Computational notebook: a nanobody against a cyanobacterial STAS domain

Target, STAS domain-containing protein from Cyanophyceae: MTPSYIFEPTSGILSTNDAPDLLYWVSSSLDSGANFLLVDLAQITRIDSSGLGTLMIACNRVRRAGGTLALCSLNSQTQMQIERAGLLEKFDIYTDRREFESFISGDDDLNRYAF
Starting nanobody, numbered sequentially along the chain: QVQLQESGGGLVQAGGSLRLSCAASGTVASFVISGWYRQAPGKEREFVAAITRLGITRYADSVKGRFTISRDNAKNTVYLQMNSLKPEDTAVYYCAVHALLPGTGRFPNYWGQGTQVTVSS

Backbone model:
């Protein structure tokens, strides 16, 4: 696994300001053949409406290429914002990046890690 | 409070099939990852299969090609179809989920009580 499959925004509030970096990361990851991508929200305290739109654009681009965009490290605010927008159903969700890495590697660490 | 209940276990001849079900009750915003684990007498619990909300699956090498995990989002239910069963598949099978609770940002894990599967030769 390579770090190219994970994007961790550092903006604090996810918004359209993140769109250039996020969408460039999506495009370059897909061009290199990655199918399972993760946005790690560990440094994000909330998402505004433009940030939700940016995530959906990214999600749709990955889906059209045959892949999946997932989220991890939701807090109570980001969960509520995604739920209120009706978008919880659009993403696979992991507790953190370690759970994602264990799952996509096919590693039997799932016994050890999550449950 | 979330509770998981497994069903579908029992005694079956080698080469046979069983379908396990795991149904959740209680207040859950979503199952984010659901899985099946098993524990044979005298052994540690081992991973069998897992599925994400959107249907991405993983299997232990020992069951690939024989077992299929699936889910029904409308019923909050996870299934394990077990075909071509062998005596070494004999174990108590546990359902486990990471559930996203409404409005919390937390993903507690829950385990079912287990259902016995016995494969006779």
């Amino acid at each position: 696994m390579t770090p190219s499959y994970i994007f961790e925004p550092t903006s604090g509030i996810l918004s359209t300001n993140d769109a250039p970096d996020l969408l460039y990361w999506v495009s370059s990851s897909l061009d290199s053949g990655a199918n399972f991508l993760l946005v790690d929200l560990a440094q994000i305290t909330r998402i505004d409406s433009s940030g939700l739109g940016t995530l959906m654009i990214a999600c749709n681009r990955v889906r059209r290429a045959g892949g999946t965009l997932a989220l991890c490290s939701l807090n109570s605010q980001t969960q509520m914002q995604i739920e209120r927008a009706g978008l919880l159903e659009k993403f696979d969700i992991y507790t953190d990046r370690r759970e994602f890495e264990s799952f996509i590697s096919g590693d039997d660490d799932l016994n050890r890690y999550a449950f | 409070q979330v509770q998981l209940q497994e069903s579908g276990g029992g005694l079956v001849q080698a080469g046979g099939s069983l379908r396990l079900s795991c149904a959740a009750s209680g207040t859950v915003a979503s199952f984010v990852i659901s899985g099946w684990y098993r524990q044979a007498p005298g052994k540690e619990r081992e991973f069998v299969a897992a599925i994400t909300r959107l249907g991405i699956t993983r299997y232990a090498d020992s069951v690939k090609g024989r077992f299929t995990i699936s889910r029904d989002n409308a019923k909050n239910t996870v299934y394990l179809q077990m075909n071509s069963l062998k005596p070494e598949d004999t174990a108590v099978y546990y359902c486990a989920v990471h559930a996203l609770l409404p409005g919390t940002g937390r993903f507690p894990n829950y385990w079912g009580q287990g259902t016995q599967v016995t494969v006779s030769s």

No laboratory measurements are used here: the structures and the outcomes, including every effect on binding, are computational predictions.

1. The first variant is T52P + P102N. In the starting design, the baseline, binder T52 (CDR2) hydrogen-bonds through its side chain to target D92 and also rests against F103. Binder P102 (CDR3) makes only slight contact with target Q79 and E83. The variant ranks worse, so the baseline stays. Its modelled complex does not settle, leaving no new contacts to read. Proline lacks the hydroxyl that T52 offers D92, which may contribute, but the two changes are not separated.

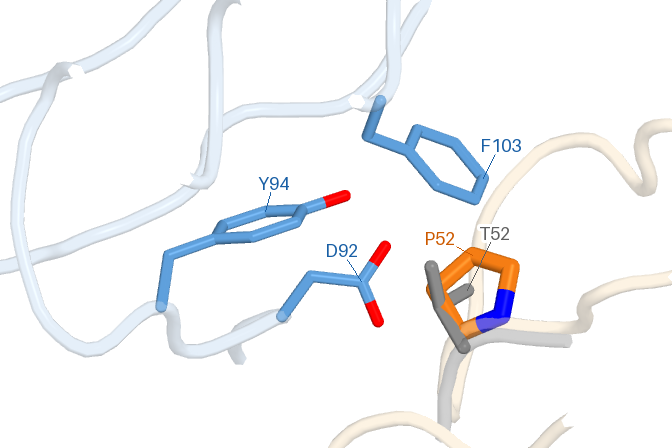
T52P in close-up, with the old side chain in gray, the new one in orange and target residues D92, Y94 and F103 in blue. In every panel, a dashed line is a polar contact in that particular model; a bond that most other predictions lack is treated as absent in the text.

2. The next variant, A96L + G105I, changes two CDR3 positions. Binder A96 sits against target F115, while G105 makes a hydrogen bond from its backbone to Q79. The predicted effect is negative, and the baseline is kept. Again the model gives no dependable placement for either new side chain. Both changes add greasy bulk where the binder had very little, a possible reason for the loss, though the pair cannot say which position matters more.

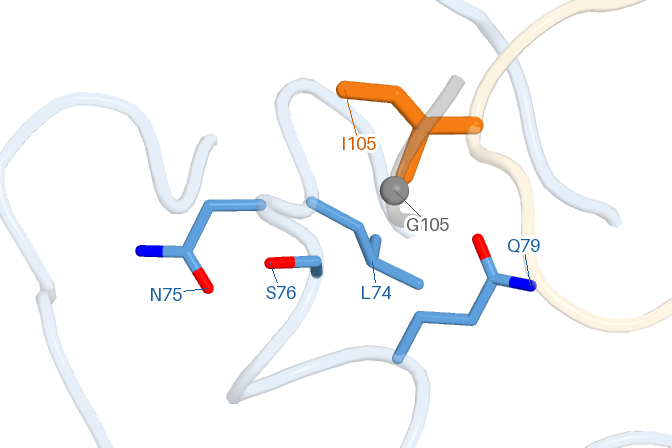
G105I in close-up, with target residues L74, N75, S76 and Q79.

3. Variant G105S tests that CDR3 glycine by itself, with a much smaller side chain. The old residue's contact is the backbone hydrogen bond to target Q79. Predicted affinity decreases, and G105 remains in the baseline. The new serine has no reliable modelled position, so contacts cannot explain the result. Since serine is small and polar, greasiness is not needed for a loss here; the site may simply favor having no side chain.

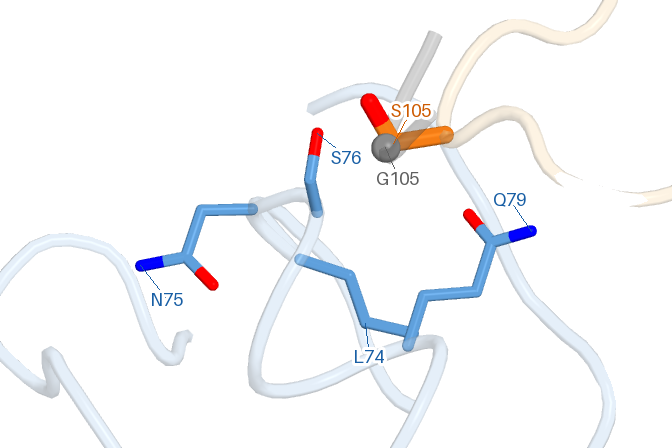
G105S in close-up, with target residues L74, N75, S76 and Q79.

4. Variant T52K + P102N returns to CDR2 and CDR3. Binder T52 still holds target D92 by a side-chain hydrogen bond and touches F103; P102 still only grazes Q79 and E83. This one ranks worse too, and neither change is carried forward. Lysine could in principle attract the acidic D92, yet the complex is not modelled with confidence. The contacts therefore give no explanation, and P102N could be responsible for some or all of the loss.

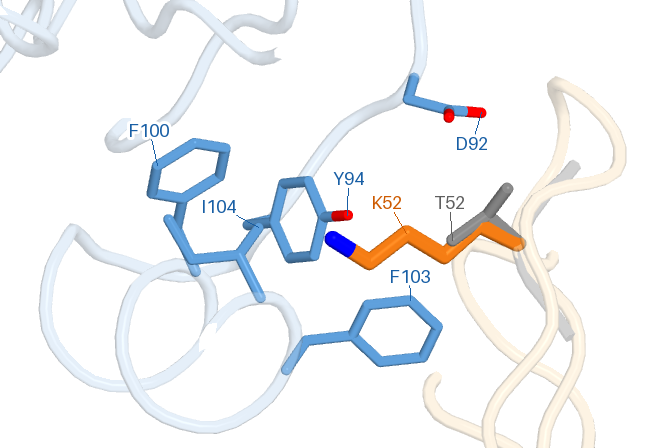
T52K laid onto the earlier design's pose, with target residues D92, Y94, F100, F103 and I104.

5. Variant R53L is a single change in CDR2. Binder R53 lies against target E89 and makes a backbone hydrogen bond to D92. The variant ranks far better and becomes the baseline. L53 keeps both contacts, and nearby binder A50 now touches target F103. Those small differences do not fully account for so large a gain. One likely factor is that leucine, being uncharged, gives up less favorable contact with water than arginine when it is buried.

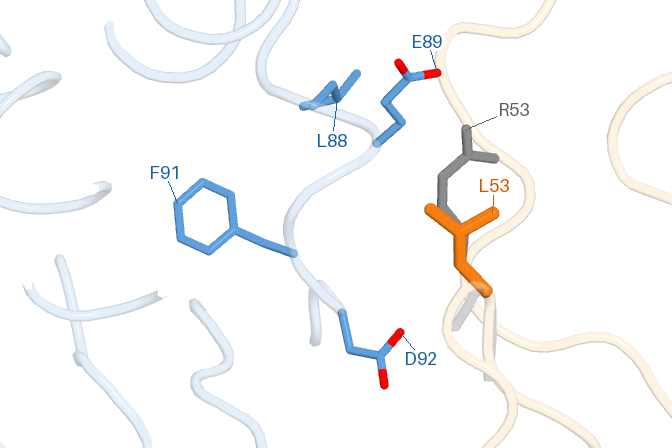
R53L in close-up, with target residues L88, E89, F91 and D92.

6. Variant L54Q changes the neighboring CDR2 residue. In the new baseline, L54 rests on target K90, F91 and D92, and its backbone hydrogen-bonds to D92. The predicted effect is about neutral, so L54 stays for now. Q54 keeps the backbone bond and adds a side-chain hydrogen bond to the backbone of E89, but it touches only D92 by packing. A polar contact gained for greasy contact lost would fit the even result.

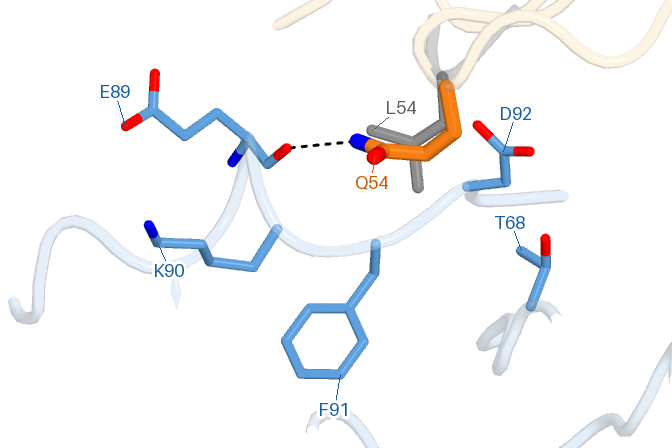
L54Q in close-up, with target residues T68, E89, K90, F91 and D92.

7. Variant G35L + L54H joins a CDR1 change to another CDR2 change. Binder G35 lies at the edge of contact with target F115; L54 covers K90, F91 and D92. Predicted affinity decreases sharply, and the baseline is unchanged. H54 keeps the old contacts and adds a side-chain hydrogen bond to the backbone of E89. L35 finds no lasting contact, and L53 loses its hold on E89. These shifts do not explain the size of the drop, nor does the pair show which change causes it.

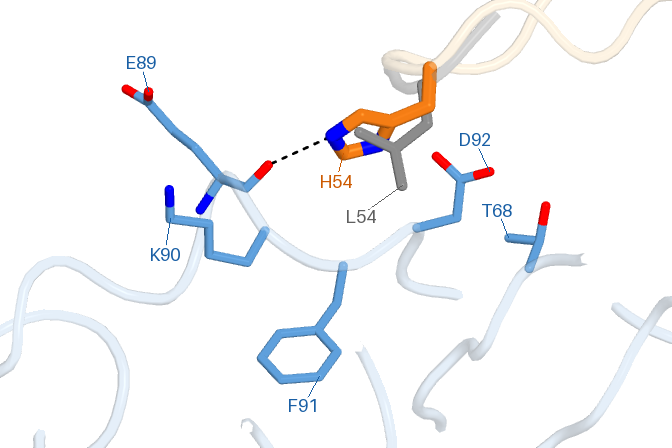
L54H in close-up, with target residues T68, E89, K90, F91 and D92.

8. Variant I56F + L100V reshapes two greasy contacts. Binder I56 (CDR2) sits among target F36, T68 and F103, and L100 (CDR3) covers Q79 and L88. The variant ranks worse; both original residues stay. F56 no longer touches T68, V100 no longer touches Q79, and binder T104 loses its backbone hydrogen bond to Q79. Valine's shorter side chain may cover less of the target at position 100, but the two effects remain mixed.

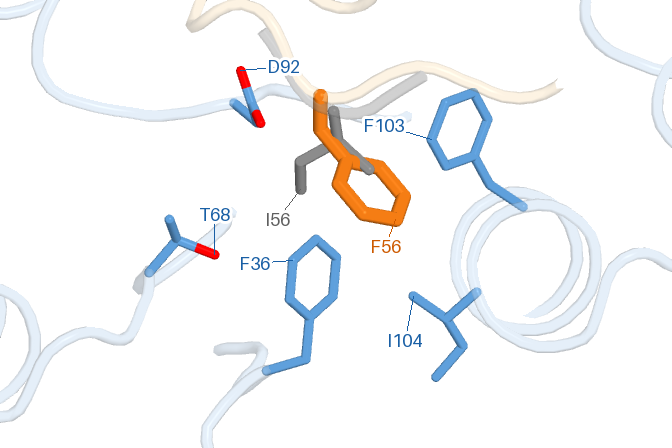
I56F in close-up, with target residues F36, T68, D92, F103 and I104.

9. Variant L54Q + I56V + H98R makes three changes. Binder L54 covers target K90, F91 and D92; I56 touches F36, T68 and F103; H98 (CDR3) hydrogen-bonds to T95 and E99. The predicted effect is positive, and all three enter the baseline. R98 forms a salt bridge with E99 and touches F115. Q54 bonds to the backbone of E89, while V56 keeps F36 and F103. Some contacts made by T104, F107 and W111 disappear. Opposite charges at R98 and E99 plausibly help, although the gain belongs to the set.

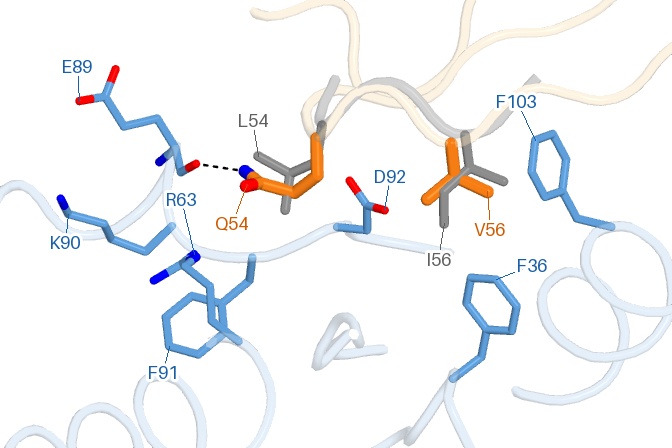
L54Q and I56V in close-up, with target residues F36, R63, E89, K90, F91, D92 and F103.

10. Variant S34M + F107H pairs CDR1 with CDR3. Binder S34 only brushes target F115, and F107 lies against I93. The variant ranks better and is the new baseline. M34 still has only slight contact with F115. H107 leaves I93 for T95, where it hydrogen-bonds to both side chain and backbone. Histidine's ability to form polar bonds beside threonine is a likely advantage, but S34M was not tested apart from it.

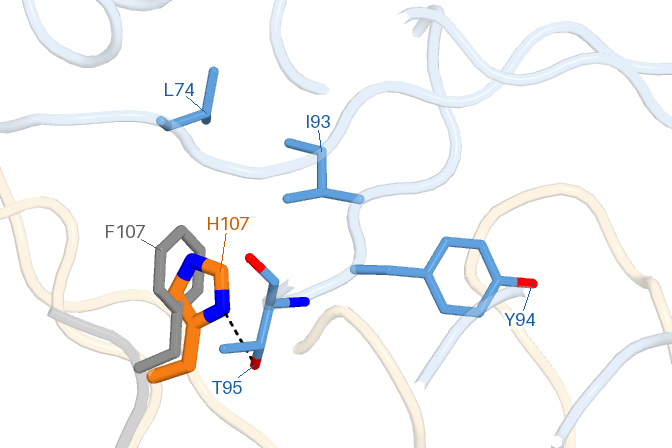
F107H in close-up, with target residues L74, I93, Y94 and T95.

11. Variant S30L + P108Y changes two residues, in CDR1 and CDR3, that have no steady contact with the target. Predicted affinity increases, and both changes are carried forward. L30 now rests on target L88 and E89, whereas Y108 still touches nothing lasting. Elsewhere, Q54 gains F91 and L100 gains I93, while R98 loses a bond to the backbone of A114 and G103 loses one to E83. Greasy contact between L30 and L88 is a reasonable partial explanation; Y108's share is unknown.

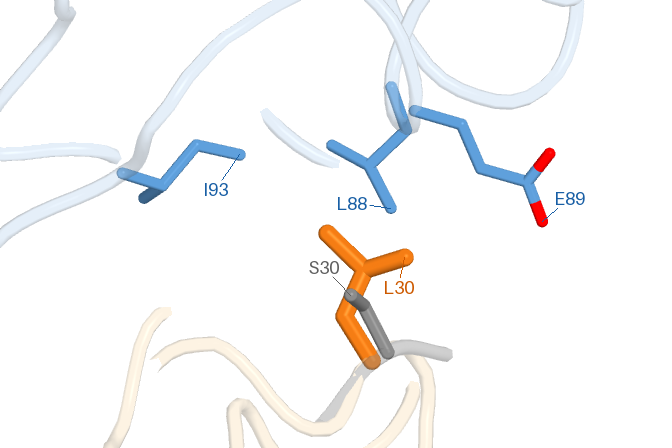
S30L in close-up, with target residues L88, E89 and I93.

12. Variant G105R places a long, charged side chain at the CDR3 glycine whose backbone hydrogen-bonds to target Q79. It ranks worse, and glycine stays in the baseline. R105 leans on N75 and S76 but loses the bond to Q79, which T104's backbone picks up instead. R98 no longer rests against E99, and L100 loses L88 and I93. N75 and S76 carry no negative charge to reward the arginine, which may leave these losses uncompensated.

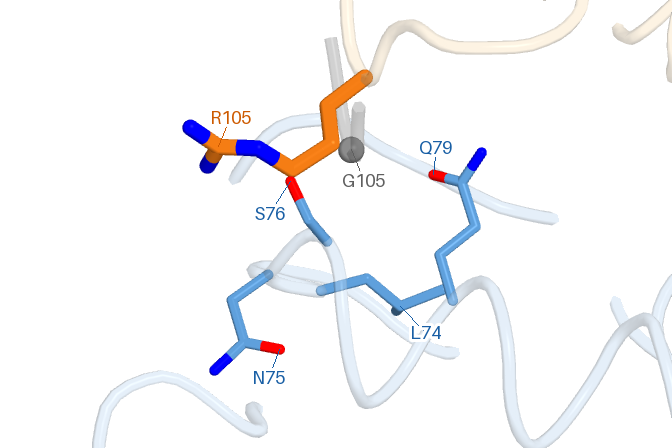
G105R in close-up, with target residues L74, N75, S76 and Q79.

13. Variant V32T + R106E alters CDR1 and CDR3. Binder V32 rests on target I93; R106 has no steady target contact. The predicted effect is positive, so the baseline now includes both changes. T32 only grazes I93, and E106 remains without a lasting contact. A50 gains F115, while L100 loses I93. This mixture does not explain the improvement, and neither change can be credited alone.

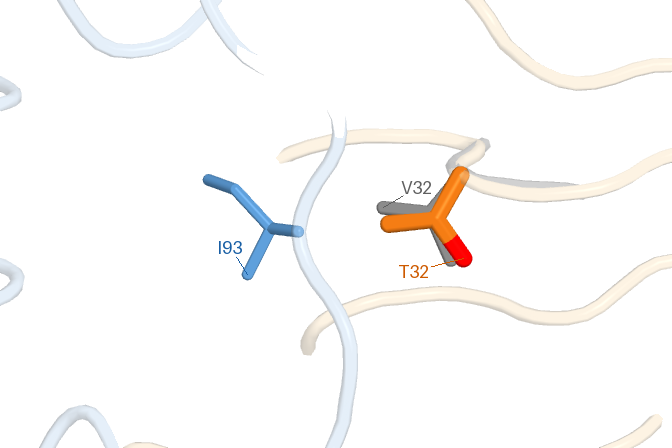
V32T in close-up, with target residue I93.

14. Variant L53N + Q54G + H107F revisits three altered positions. Binder L53 touches target E89 and bonds through its backbone to D92; Q54 bonds to the backbone of E89 and covers F91 and D92; H107 bonds to T95. Predicted affinity decreases, and the baseline holds. N53 bonds to the backbone of E89 but loses its other contacts. G54 retains only a backbone bond to D92. F107 touches I93, Y94 and T95 without the hydrogen bond. Lost side-chain contact at G54 may contribute, but the three changes are inseparable.

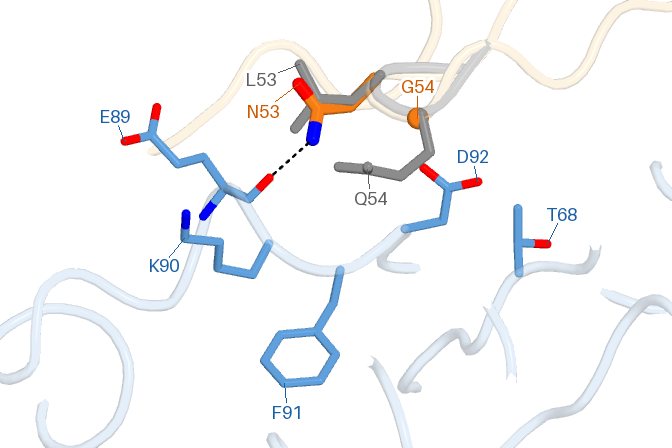
L53N and Q54G in close-up, with target residues T68, E89, K90, F91 and D92.

15. Variant V56L + R58W + L101V spans CDR2 and CDR3. Binder V56 touches target F36, T68 and F103; R58 hydrogen-bonds through its side chain to the backbones of F103 and G106; L101 makes a backbone bond to Q79. The variant ranks far worse and is set aside. L56 keeps only F36, W58 loses G106, and V101 keeps its bond. A50 also loses both F103 and F115. Tryptophan has fewer polar groups than arginine, a possible part of the loss.

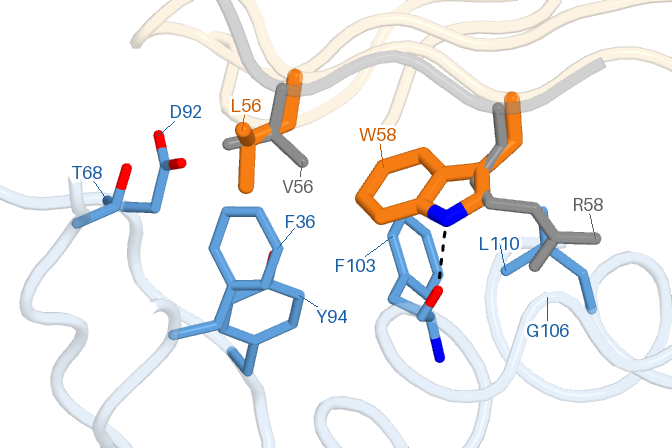
V56L and R58W in close-up, with target residues F36, T68, D92, Y94, F103, G106 and L110.

16. Variant I33K + G35I changes CDR1. Binder I33 lies among target Y94, F103 and F115, while G35 only skims F115. The variant ranks level with the baseline, which is retained. K33 forms a salt bridge with E99 and bonds to the backbone of A114, but gives up Y94 and F115. I35 now rests on F115. New charged and polar contacts may offset the lost greasy ones, especially as R98 already pairs with E99.

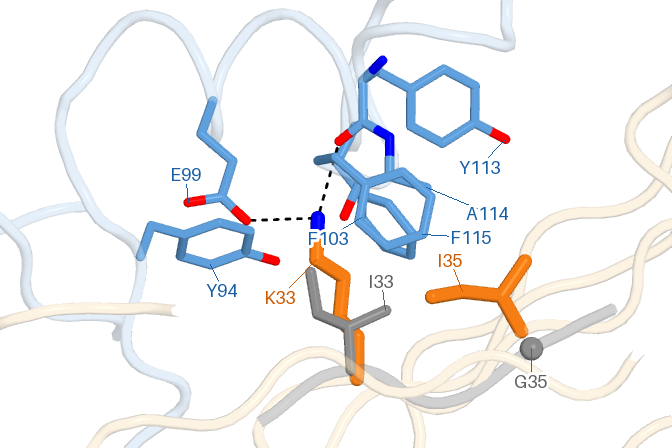
I33K and G35I in close-up, with target residues Y94, E99, F103, Y113, A114 and F115.

17. Variant L53M + T104I combines CDR2 and CDR3 changes. Binder L53 rests on target E89 with a backbone bond to D92; T104 makes slight contact with N75, S76 and Q79. The predicted effect is negative, and the baseline remains. M53 keeps both contacts of L53. I104 has only a faint touch on S76 and Q79, and A50 loses F115. Greasy isoleucine may suit those polar neighbors poorly, but the loss cannot be assigned to one change.

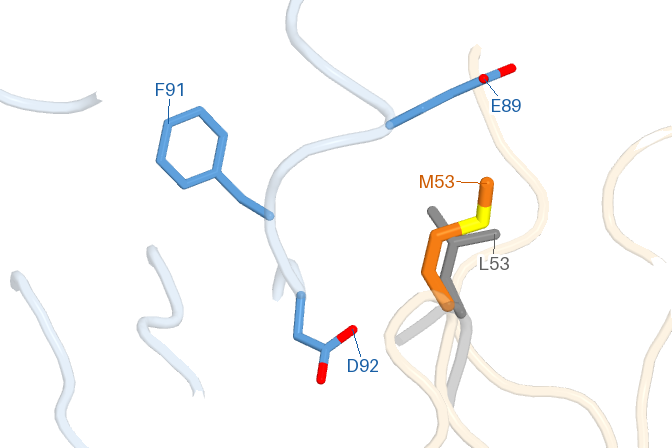
L53M in close-up, with target residues E89, F91 and D92.

The overall best is the variant from paragraph 13, which ranks far better than the starting design. It carries S30L + V32T + S34M + R53L + L54Q + I56V + H98R + R106E + F107H + P108Y.

Final design: QVQLQESGGGLVQAGGSLRLSCAASGTVALFTIMGWYRQAPGKEREFVAAITLQGVTRYADSVKGRFTISRDNAKNTVYLQMNSLKPEDTAVYYCAVRALLPGTGEHYNYWGQGTQVTVSS

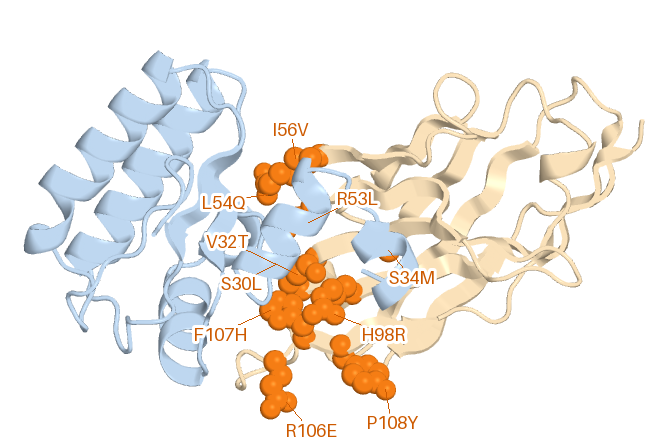
The whole final complex, with the target in pale blue, the binder in pale orange and side chains that differ from the start as orange spheres.

What this target wants from a binder, as far as the predictions favor it, is a mostly greasy CDR2 with well-placed polar contacts around it. The clearest positive lesson is leucine at 53, beside target E89: replacing arginine there gives a large predicted gain on its own. Asparagine and methionine appear only in losing combinations. At 54, glutamine alone is about as good as leucine, and it also belongs to a favorable set. At 56, compact valine fits F36, T68 and F103 in the best design, while phenylalanine and leucine occur in losing sets.

The clearest warning is to keep glycine at 105. Serine and arginine each rank worse alone, and isoleucine appears in a losing pair. Near E99, the predictions favor a positive side chain at 98; lysine at 33 brings no further gain when paired with G35I. Histidine at 107 suits T95, and leucine at 30 can cover L88, though both arrived with other changes.

Keeping T52 near D92, R58 near F103 and G106, and L100 near Q79 and L88 is also sensible. Their replacements were tested only in combinations, so that advice is less certain. The gains accompanying changes at 32, 34, 106 and 108 are not explained by their own contacts and should not be read as general rules.